Interviewer: What is the target, and where does the binder sit on it?

Designer: It is a DsrE family protein from the Terrabacteria group, possibly just one domain. The site is a helical surface with hydrophobic patches, bordered by loops rich in glutamate.

Interviewer: The target's sequence is: MAVITVKVSGAPYGSEAFYNTMRFVLAALSEGHEVNVFLLGDAVAAARKGQETPEFPGLLEGAMPNAEELLKSAIRMGARVKACGVCCKQRAITQEDMVEGCSIGSMKDLANWIVYSDKSVDF

The starting binder, 92 residues long, is: GLDYEKVKEKVKKYKINPDGAVEAEFVVDGIPFLFFANAKKERAVLIPLGSMKQIKRLAKSYGLSKEEMWKLLEELSDKYAKQLLKEYKEEQ

This is the structural model for those sequences.
């Protein structure tokens, strides 16, 4: 068992970056590791409630992977999730807009998570 | 509808790694899913990932709103992940 901090900054839709990040997170959680997920930049949008994905060619039978469902699943498996407060403010995202189990955090929180983790991974 | 035996049938096509791990991606009733599990670590998760159109289509067949359908999918997925894990452990 290890503590892994995952930082992700890419948009939750429009590329596979967030999808692959969350596949890593879910795999690590299924292996019994502790996982911290820090959402930066465009990735903070993944924490919003009520997301509906359109059809999108070339992925999962033409569906874009629902970022909210990926994140909620990780949280149910014990992931700690924080979203950058400055980034949320820039996008008018408040704590009340976010899925249960995700909280607003700071760069200090990210730095502490990295310092006290066994490994950190950036996506 | 989405029932356990359909999900189990899809998952069973994936080989369990020697360390007990399995990762699967599959479709049941037009809804894409991800499944991650490790039988030796006793952990599993099943994630529904349907598009809005796919969810609306399934919801109509259940007589539910799309919001109710999502909630049901999440509940069933949690239930089925636990069931699959138990069956993998019994096969070990």
């Amino acid at each position: 068992m290890a503590v892994i901090t995952v930082k992700v900054s890419g948009a939750p839709y429009g590329s596979e970056a967030f999808y692959n990040t969350m596949r890593f997170v879910l795999a690590a959680l299924s292996e019994g590791h502790e996982v911290n997920v820090f959402l930066l930049g465009d990735a903070v949008a993944a924490a919003r409630k009520g997301q509906e994905t359109p059809e999108f060619p070339g992925l999962l039978e033409g569906a874009m992977p629902n970022a909210e469902e990926l994140l909620k699943s990780a949280i149910r498996m014990g992931a700690r999730v924080k979203a950058c407060g400055v980034c949320c403010k820039q996008r008018a995202i408040t704590q009340e807009d976010m899925v249960e189990g995700c909280s607003i955090g700071s760069m200090k929180d990210l730095a502490n998570w990295i310092v006290y983790s066994d490994k950190s991974v950036d996506f | 509808g989405l029932d356990y035996e359909k999900v189990k049938e899809k998952v069973k096509k994936y080989k369990i790694n020697p360390d007990g791990a399995v990762e699967a991606e599959f479709v049941v009733d037009g809804i894409p899913f991800l499944f991650f599990a490790n039988a030796k670590k006793e952990r599993a998760v099943l994630i529904p990932l349907g598009s809005m159109k796919q969810i609306k289509r399934l919801a109509k067949s259940y007589g539910l709103s799309k919001e109710e359908m999502w909630k049901l999918l999440e509940e069933l997925s949690d239930k089925y992940a636990k069931q699959l894990l138990k069956e993998y452990k019994e096969e070990q």

How do they meet?

Designer: All structures and binding changes here are computed predictions, not measurements. Binder strand residues Phe36, Val45 and Ile47 cover the target's helices, while the binder's own helices supply salt bridges. Each mutant is compared with the parent, the best design so far.

Interviewer: What does F36Y/K41L/W70F do to complex formation?

Designer: It is predicted to be strongly disfavoured, with no reliable pose. In the parent, binder Phe36 rests on target Leu26, Ala27 and Ser30, Trp70 lies against target Glu69, and Lys41 has no steady partner. Burying a new hydroxyl at 36 may be costly, but the three substitutions cannot be separated.

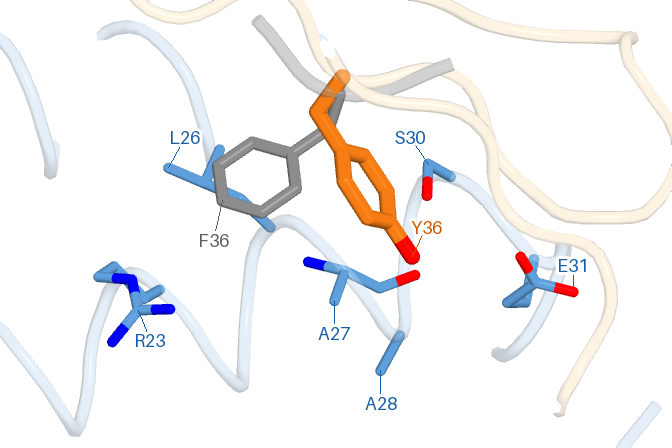
F36Y laid onto the parent's pose near target Leu26, Ala27 and Ser30, with the old side chain gray, the new one orange and target residues blue. Throughout, dashed lines are the polar contacts of just the one model drawn; the discussion ignores those that don't recur across predictions.

Interviewer: Is N38T/L49E a stronger or weaker candidate?

Designer: Much weaker, the prediction says, and it finds no convincing placement. Binder Asn38 only grazed target Ser30 and Glu31, as Leu49 did target Tyr19, Ala63 and Pro65. A charge may be unwelcome among those last, largely nonpolar neighbours.

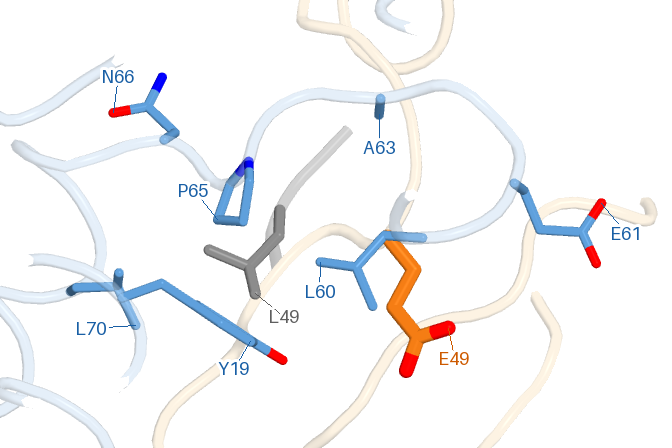
L49E laid onto the parent's pose near target Tyr19, Ala63 and Pro65.

Interviewer: Does M52D/K66E bind more tightly than the parent?

Designer: No, predicted binding is weaker, and the pose is different. Binder Met52 lay against target Glu52 and Thr53, whereas Asp52 pairs with target Lys72, near the like-charged Glu68. Reversing binder Lys66's charge removes its salt bridge to target Glu52, plausibly an anchor.

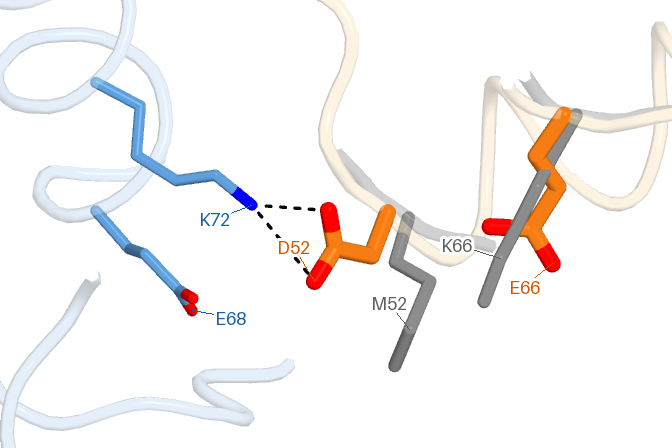
M52D/K66E with target Glu68 and Lys72, the old binder laid onto the new pose.

Interviewer: Is binding enhanced by M52K/K53N?

Designer: No, it is predicted to diminish. Binder Lys52 hardly reaches target Glu52, and Asn53 gives up the salt bridge to target Glu55. The pose shifts and binder Lys66 loses its bridge too, though Lys41 gains one with target Glu31. Adding a lysine near an acidic loop apparently does not suffice.

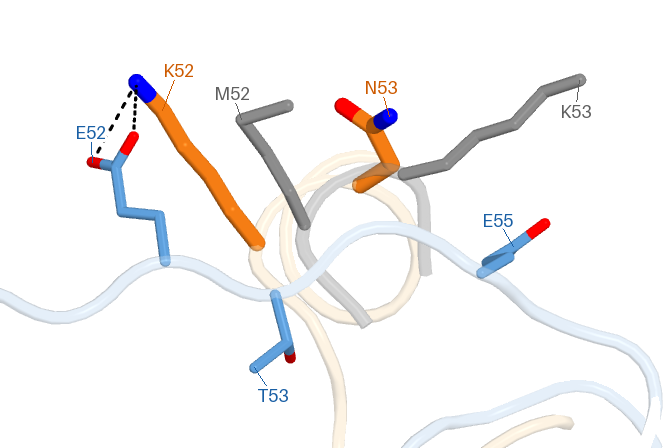
M52K/K53N beside target Glu52, Thr53 and Glu55.

Interviewer: Could R43N/P48D/K66Y cost the binder some grip?

Designer: Yes, the modelled grip loosens greatly, leaving no dependable pose. Binder Arg43 lay against target Met77 and hydrogen-bonded to its backbone, a reach asparagine probably lacks. Tyr66 cannot form lysine's salt bridge, and binder Pro48, though without a steady contact, may shape its strand.

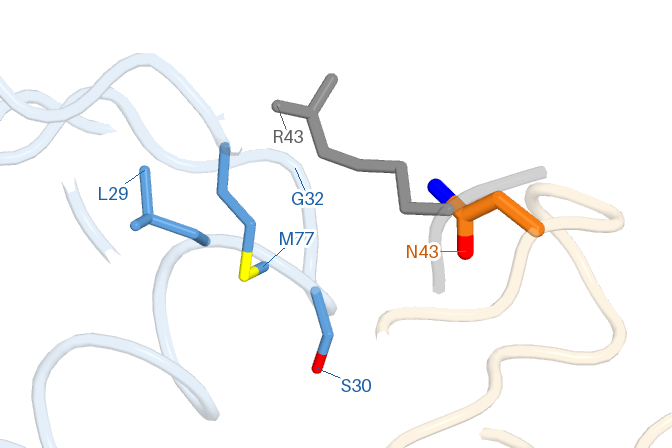
R43N near target Leu29, Ser30 and Met77.

Interviewer: How does L34F/G50M/E74R affect complex formation?

Designer: It is predicted to be heavily disfavoured, and the pose is unresolved. Binder Leu34 brushed target Tyr19 and Arg23, while Gly50 and Glu74 had no steady partners, so lost contacts explain little. Methionine could strain the glycine's loop, or Arg74 could repel target Arg76.

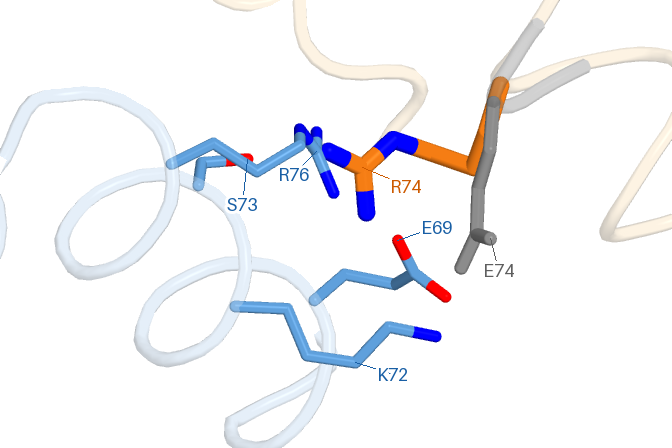
E74R laid onto the parent's pose near target Glu69, Lys72 and Arg76.

Interviewer: Would N38P/L49I be stronger or weaker?

Designer: Far weaker by prediction, with no trustworthy pose. Binder Asn38 and Leu49 made only glancing contacts. Proline removes a backbone hydrogen-bond donor from a strand, and isoleucine branches close to the loop's backbone, so local shape may suffer.

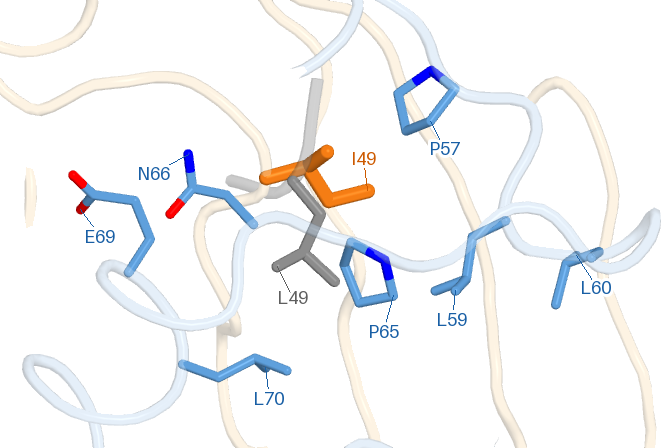
L49I near target Leu60, Pro65 and Leu70.

Interviewer: Does N17S/W70Y bind more tightly?

Designer: Yes, it is predicted to, and it becomes the parent. Binder position 17 has no steady contact either way. Trp70 lay on target Glu69, while Tyr70 lies on target Glu52, where a smaller ring with a polar tip may fit well. Binder Val45 also gains target Leu26, although Arg43 loses its hydrogen bond. Neither substitution can take sole credit.

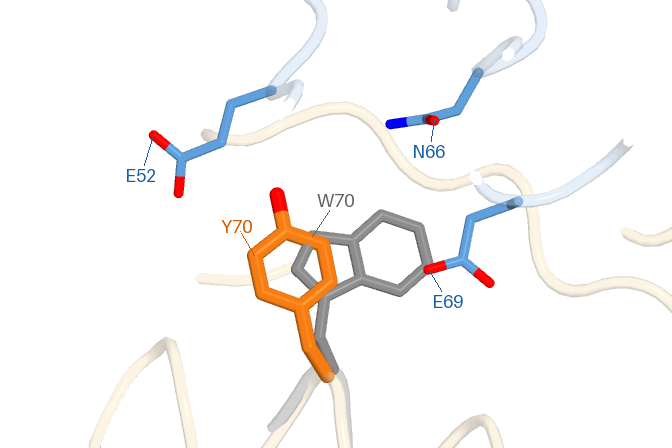
W70Y beside target Glu52, Asn66 and Glu69.

Interviewer: Does M52D/Y88W enhance binding?

Designer: No, predicted binding falls sharply. Binder Asp52 keeps methionine's backbone hydrogen bond to target Thr53 and adds bonds to Thr53 and Asn66. Binder position 88 makes no steady contact before or after, so these contacts don't explain the loss. The bulky tryptophan might disturb the binder itself.

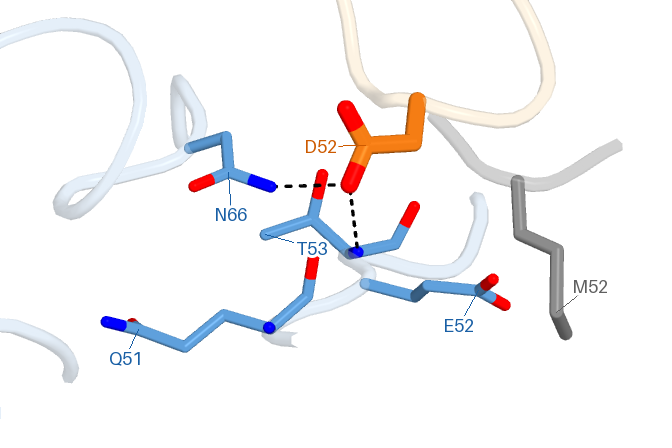
M52D beside target Glu52, Thr53 and Asn66.

Interviewer: Could D3S/D19N loosen the grip?

Designer: No, the modelled grip tightens greatly, making this the new parent. Binder Asp19 sat near target Glu31, acid against acid, whereas Asn19 hydrogen-bonds to it. The pose shifts, bringing binder Ala21 onto target Ser30 and Glu31, and Leu34 onto target Arg23. Binder position 3 has no steady contact, so relieved repulsion is the likelier cause, though it is not isolated.

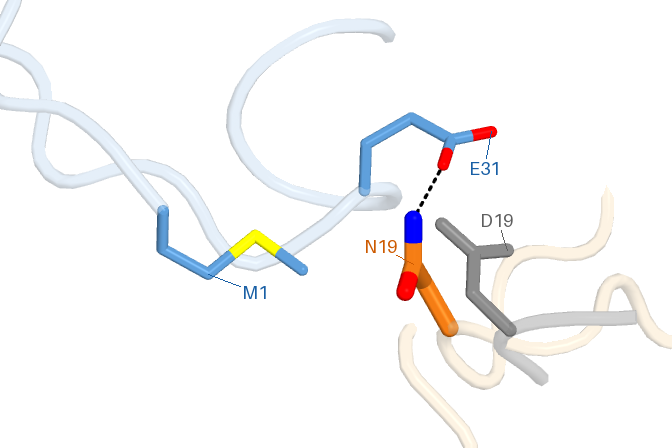
D19N beside target Glu31, the old binder laid onto the new pose.

Interviewer: What happens to complex formation with A37V/Y70L/Y88L?

Designer: It is predicted to be strongly disfavoured. Binder Tyr70, lying on target Glu69 in this parent, becomes a leucine that scarcely reaches it. Binder Val37 skims target Ser30 and Met77 as alanine did, and position 88 still has no steady partner. Binder Lys66 also loses its salt bridge. The missing ring may contribute.

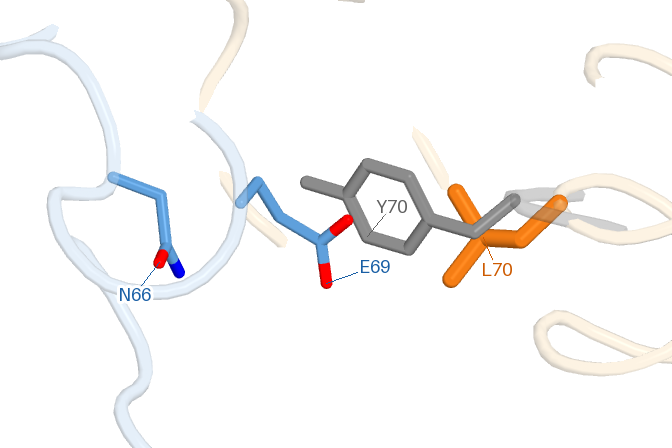
Y70L near target Asn66 and Glu69.

Interviewer: Is P48V/L49Y/E74M a stronger or weaker candidate?

Designer: Much weaker, it seems from the prediction. Binder Leu49 nestled against target Tyr19 and Pro65; Tyr49 trades Tyr19 for Ala63. Binder Met74 lies on target Glu69, whereas glutamate lay on the oppositely charged Arg76. Val48, like proline, has no steady contact. Binder Leu34 and Lys56 also lose partners, suggesting a wider disturbance.

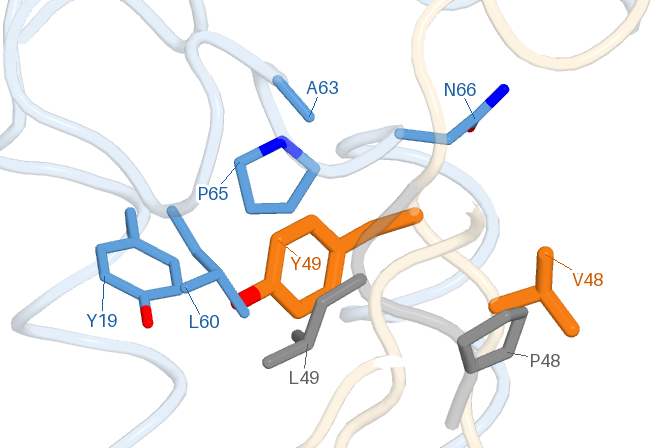
L49Y/P48V near target Tyr19, Ala63 and Pro65.

Interviewer: Does L49F/D78E bind more tightly than the parent?

Designer: No, predicted binding is far weaker. Binder Phe49 keeps target Pro65 but exchanges Tyr19 for Leu60. Binder Glu78 loses aspartate's salt bridge to target Arg76 despite having the same charge, so length may matter there. Every replacement of Leu49 so far has fared badly, though always alongside other substitutions.

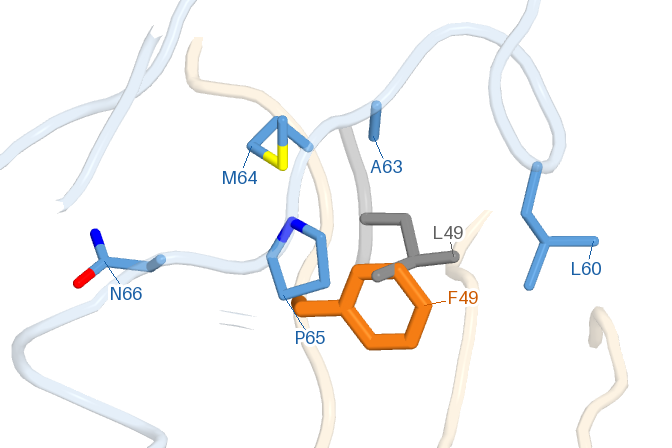
L49F near target Leu60, Ala63 and Pro65, the old binder laid onto the new pose.

Interviewer: Is binding enhanced by R43V/I47L/Y70M?

Designer: No, it is predicted to drop steeply, with no credible pose. In the parent, binder Arg43 holds target Met77, Ile47 covers target Leu70 and Ser73, and Tyr70 meets target Glu69. Valine cannot make arginine's hydrogen bond, leucine branches differently and methionine has no ring. Any of these could matter.

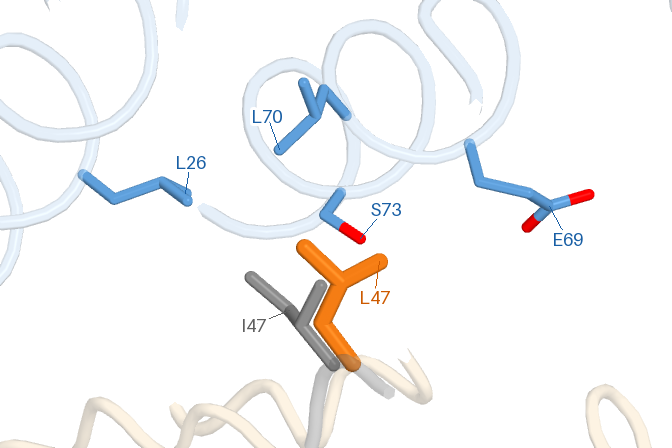
I47L near target Leu26, Leu70 and Ser73.

Interviewer: Could S17G/R43E/E74R cost some grip?

Designer: Yes, the modelled grip loosens greatly. Binder Glu43 cannot donate arginine's hydrogen bond and only brushes target Met77. Binder Arg74 hardly meets target Arg76, where glutamate rested, as like charges would suggest. Gly17 loses serine's faint contact with target Glu31.

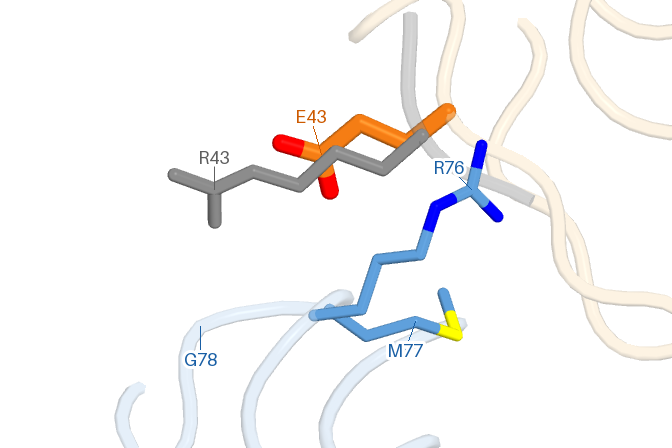
R43E beside target Arg76, Met77 and Gly78.

Interviewer: What does A21N/M52D/E87D do to complex formation?

Designer: It is predicted to be favoured, and this mutant becomes the parent. Binder Asn21 keeps alanine's contacts with target Ser30 and Glu31 and adds hydrogen bonds to both. Binder Asp52 keeps methionine's contacts and bonds to target Thr53 and Asn66, despite sitting near the acidic Glu52. Binder position 87 has no steady partner either way. The new bonds probably help, but M52D also appeared in two losing mutants, so its own worth is uncertain.

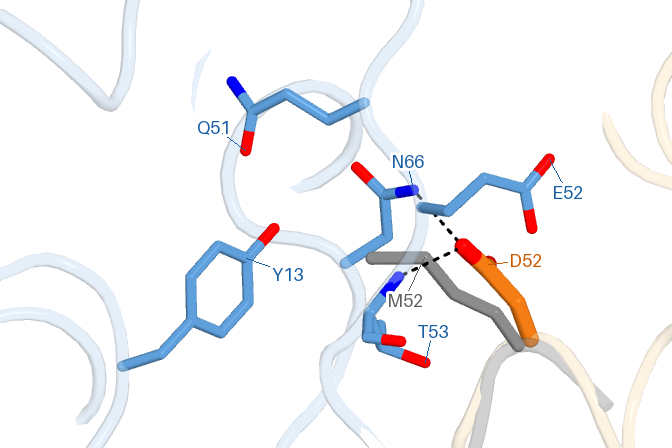
M52D among target Gln51, Glu52, Thr53 and Asn66.

Interviewer: Would E23T/Q54Y be stronger or weaker?

Designer: Far weaker, according to the prediction. Binder Glu23 hydrogen-bonded to target Ser30, and Gln54 to the backbone of target Gly62; both replacements merely graze those partners. Binder Asn19 also loses its bonds to target Glu31. Removing an acid near Glu31 seems not to compensate for the broken network.

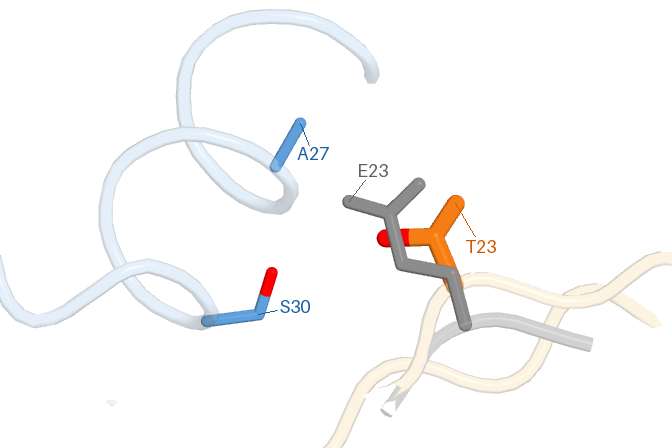
E23T near target Ala27 and Ser30.

Interviewer: Which design comes out best overall?

Designer: The one carrying D3S/N17S/D19N/A21N/M52D/W70Y/E87D. Its predicted binding is far better than the start's, and its interface is modelled with confidence. Its sequence is: GLSYEKVKEKVKKYKISPNGNVEAEFVVDGIPFLFFANAKKERAVLIPLGSDKQIKRLAKSYGLSKEEMYKLLEELSDKYAKQLLKDYKEEQ

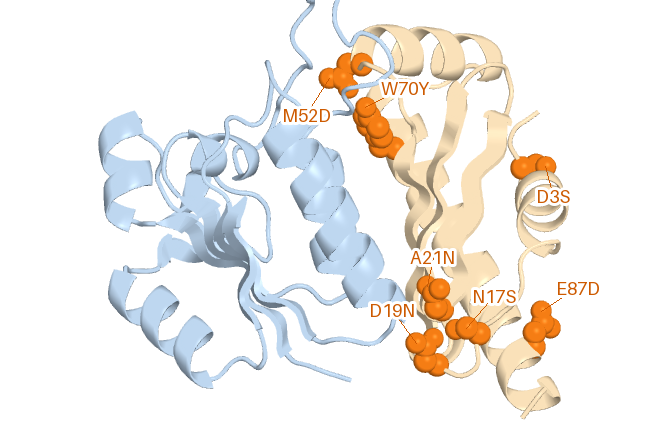
The whole final complex, target pale blue and binder pale orange, with side chains that differ from the start as orange spheres.

Interviewer: So what does this target want from a binder?

Designer: The predictions favour a hydrophobic centre with a polar rim. In the centre, binder Phe36, Val45 and Ile47 cover target Leu26, Ala27, Leu70 and Met77, with binder Leu49 on target Tyr19. Around target Ser30 and Glu31, they favour neutral amides at binder 19, 21 and 38, with Glu23 reaching Ser30.

Elsewhere they favour binder Arg43 and Gln54 bonding to the target's backbone, lysines at 56 and 66 facing target Glu52, tyrosine at 70 against target Glu69, and Glu74 and Asp78 facing target Arg76. Binder Asp52 can suit target Thr53 and Asn66, depending on its company.

They argue against an acid at binder 19, charge reversals at 43, 66 or 74, and replacing Leu49. Since every mutant combines substitutions, each single-position preference remains an inference.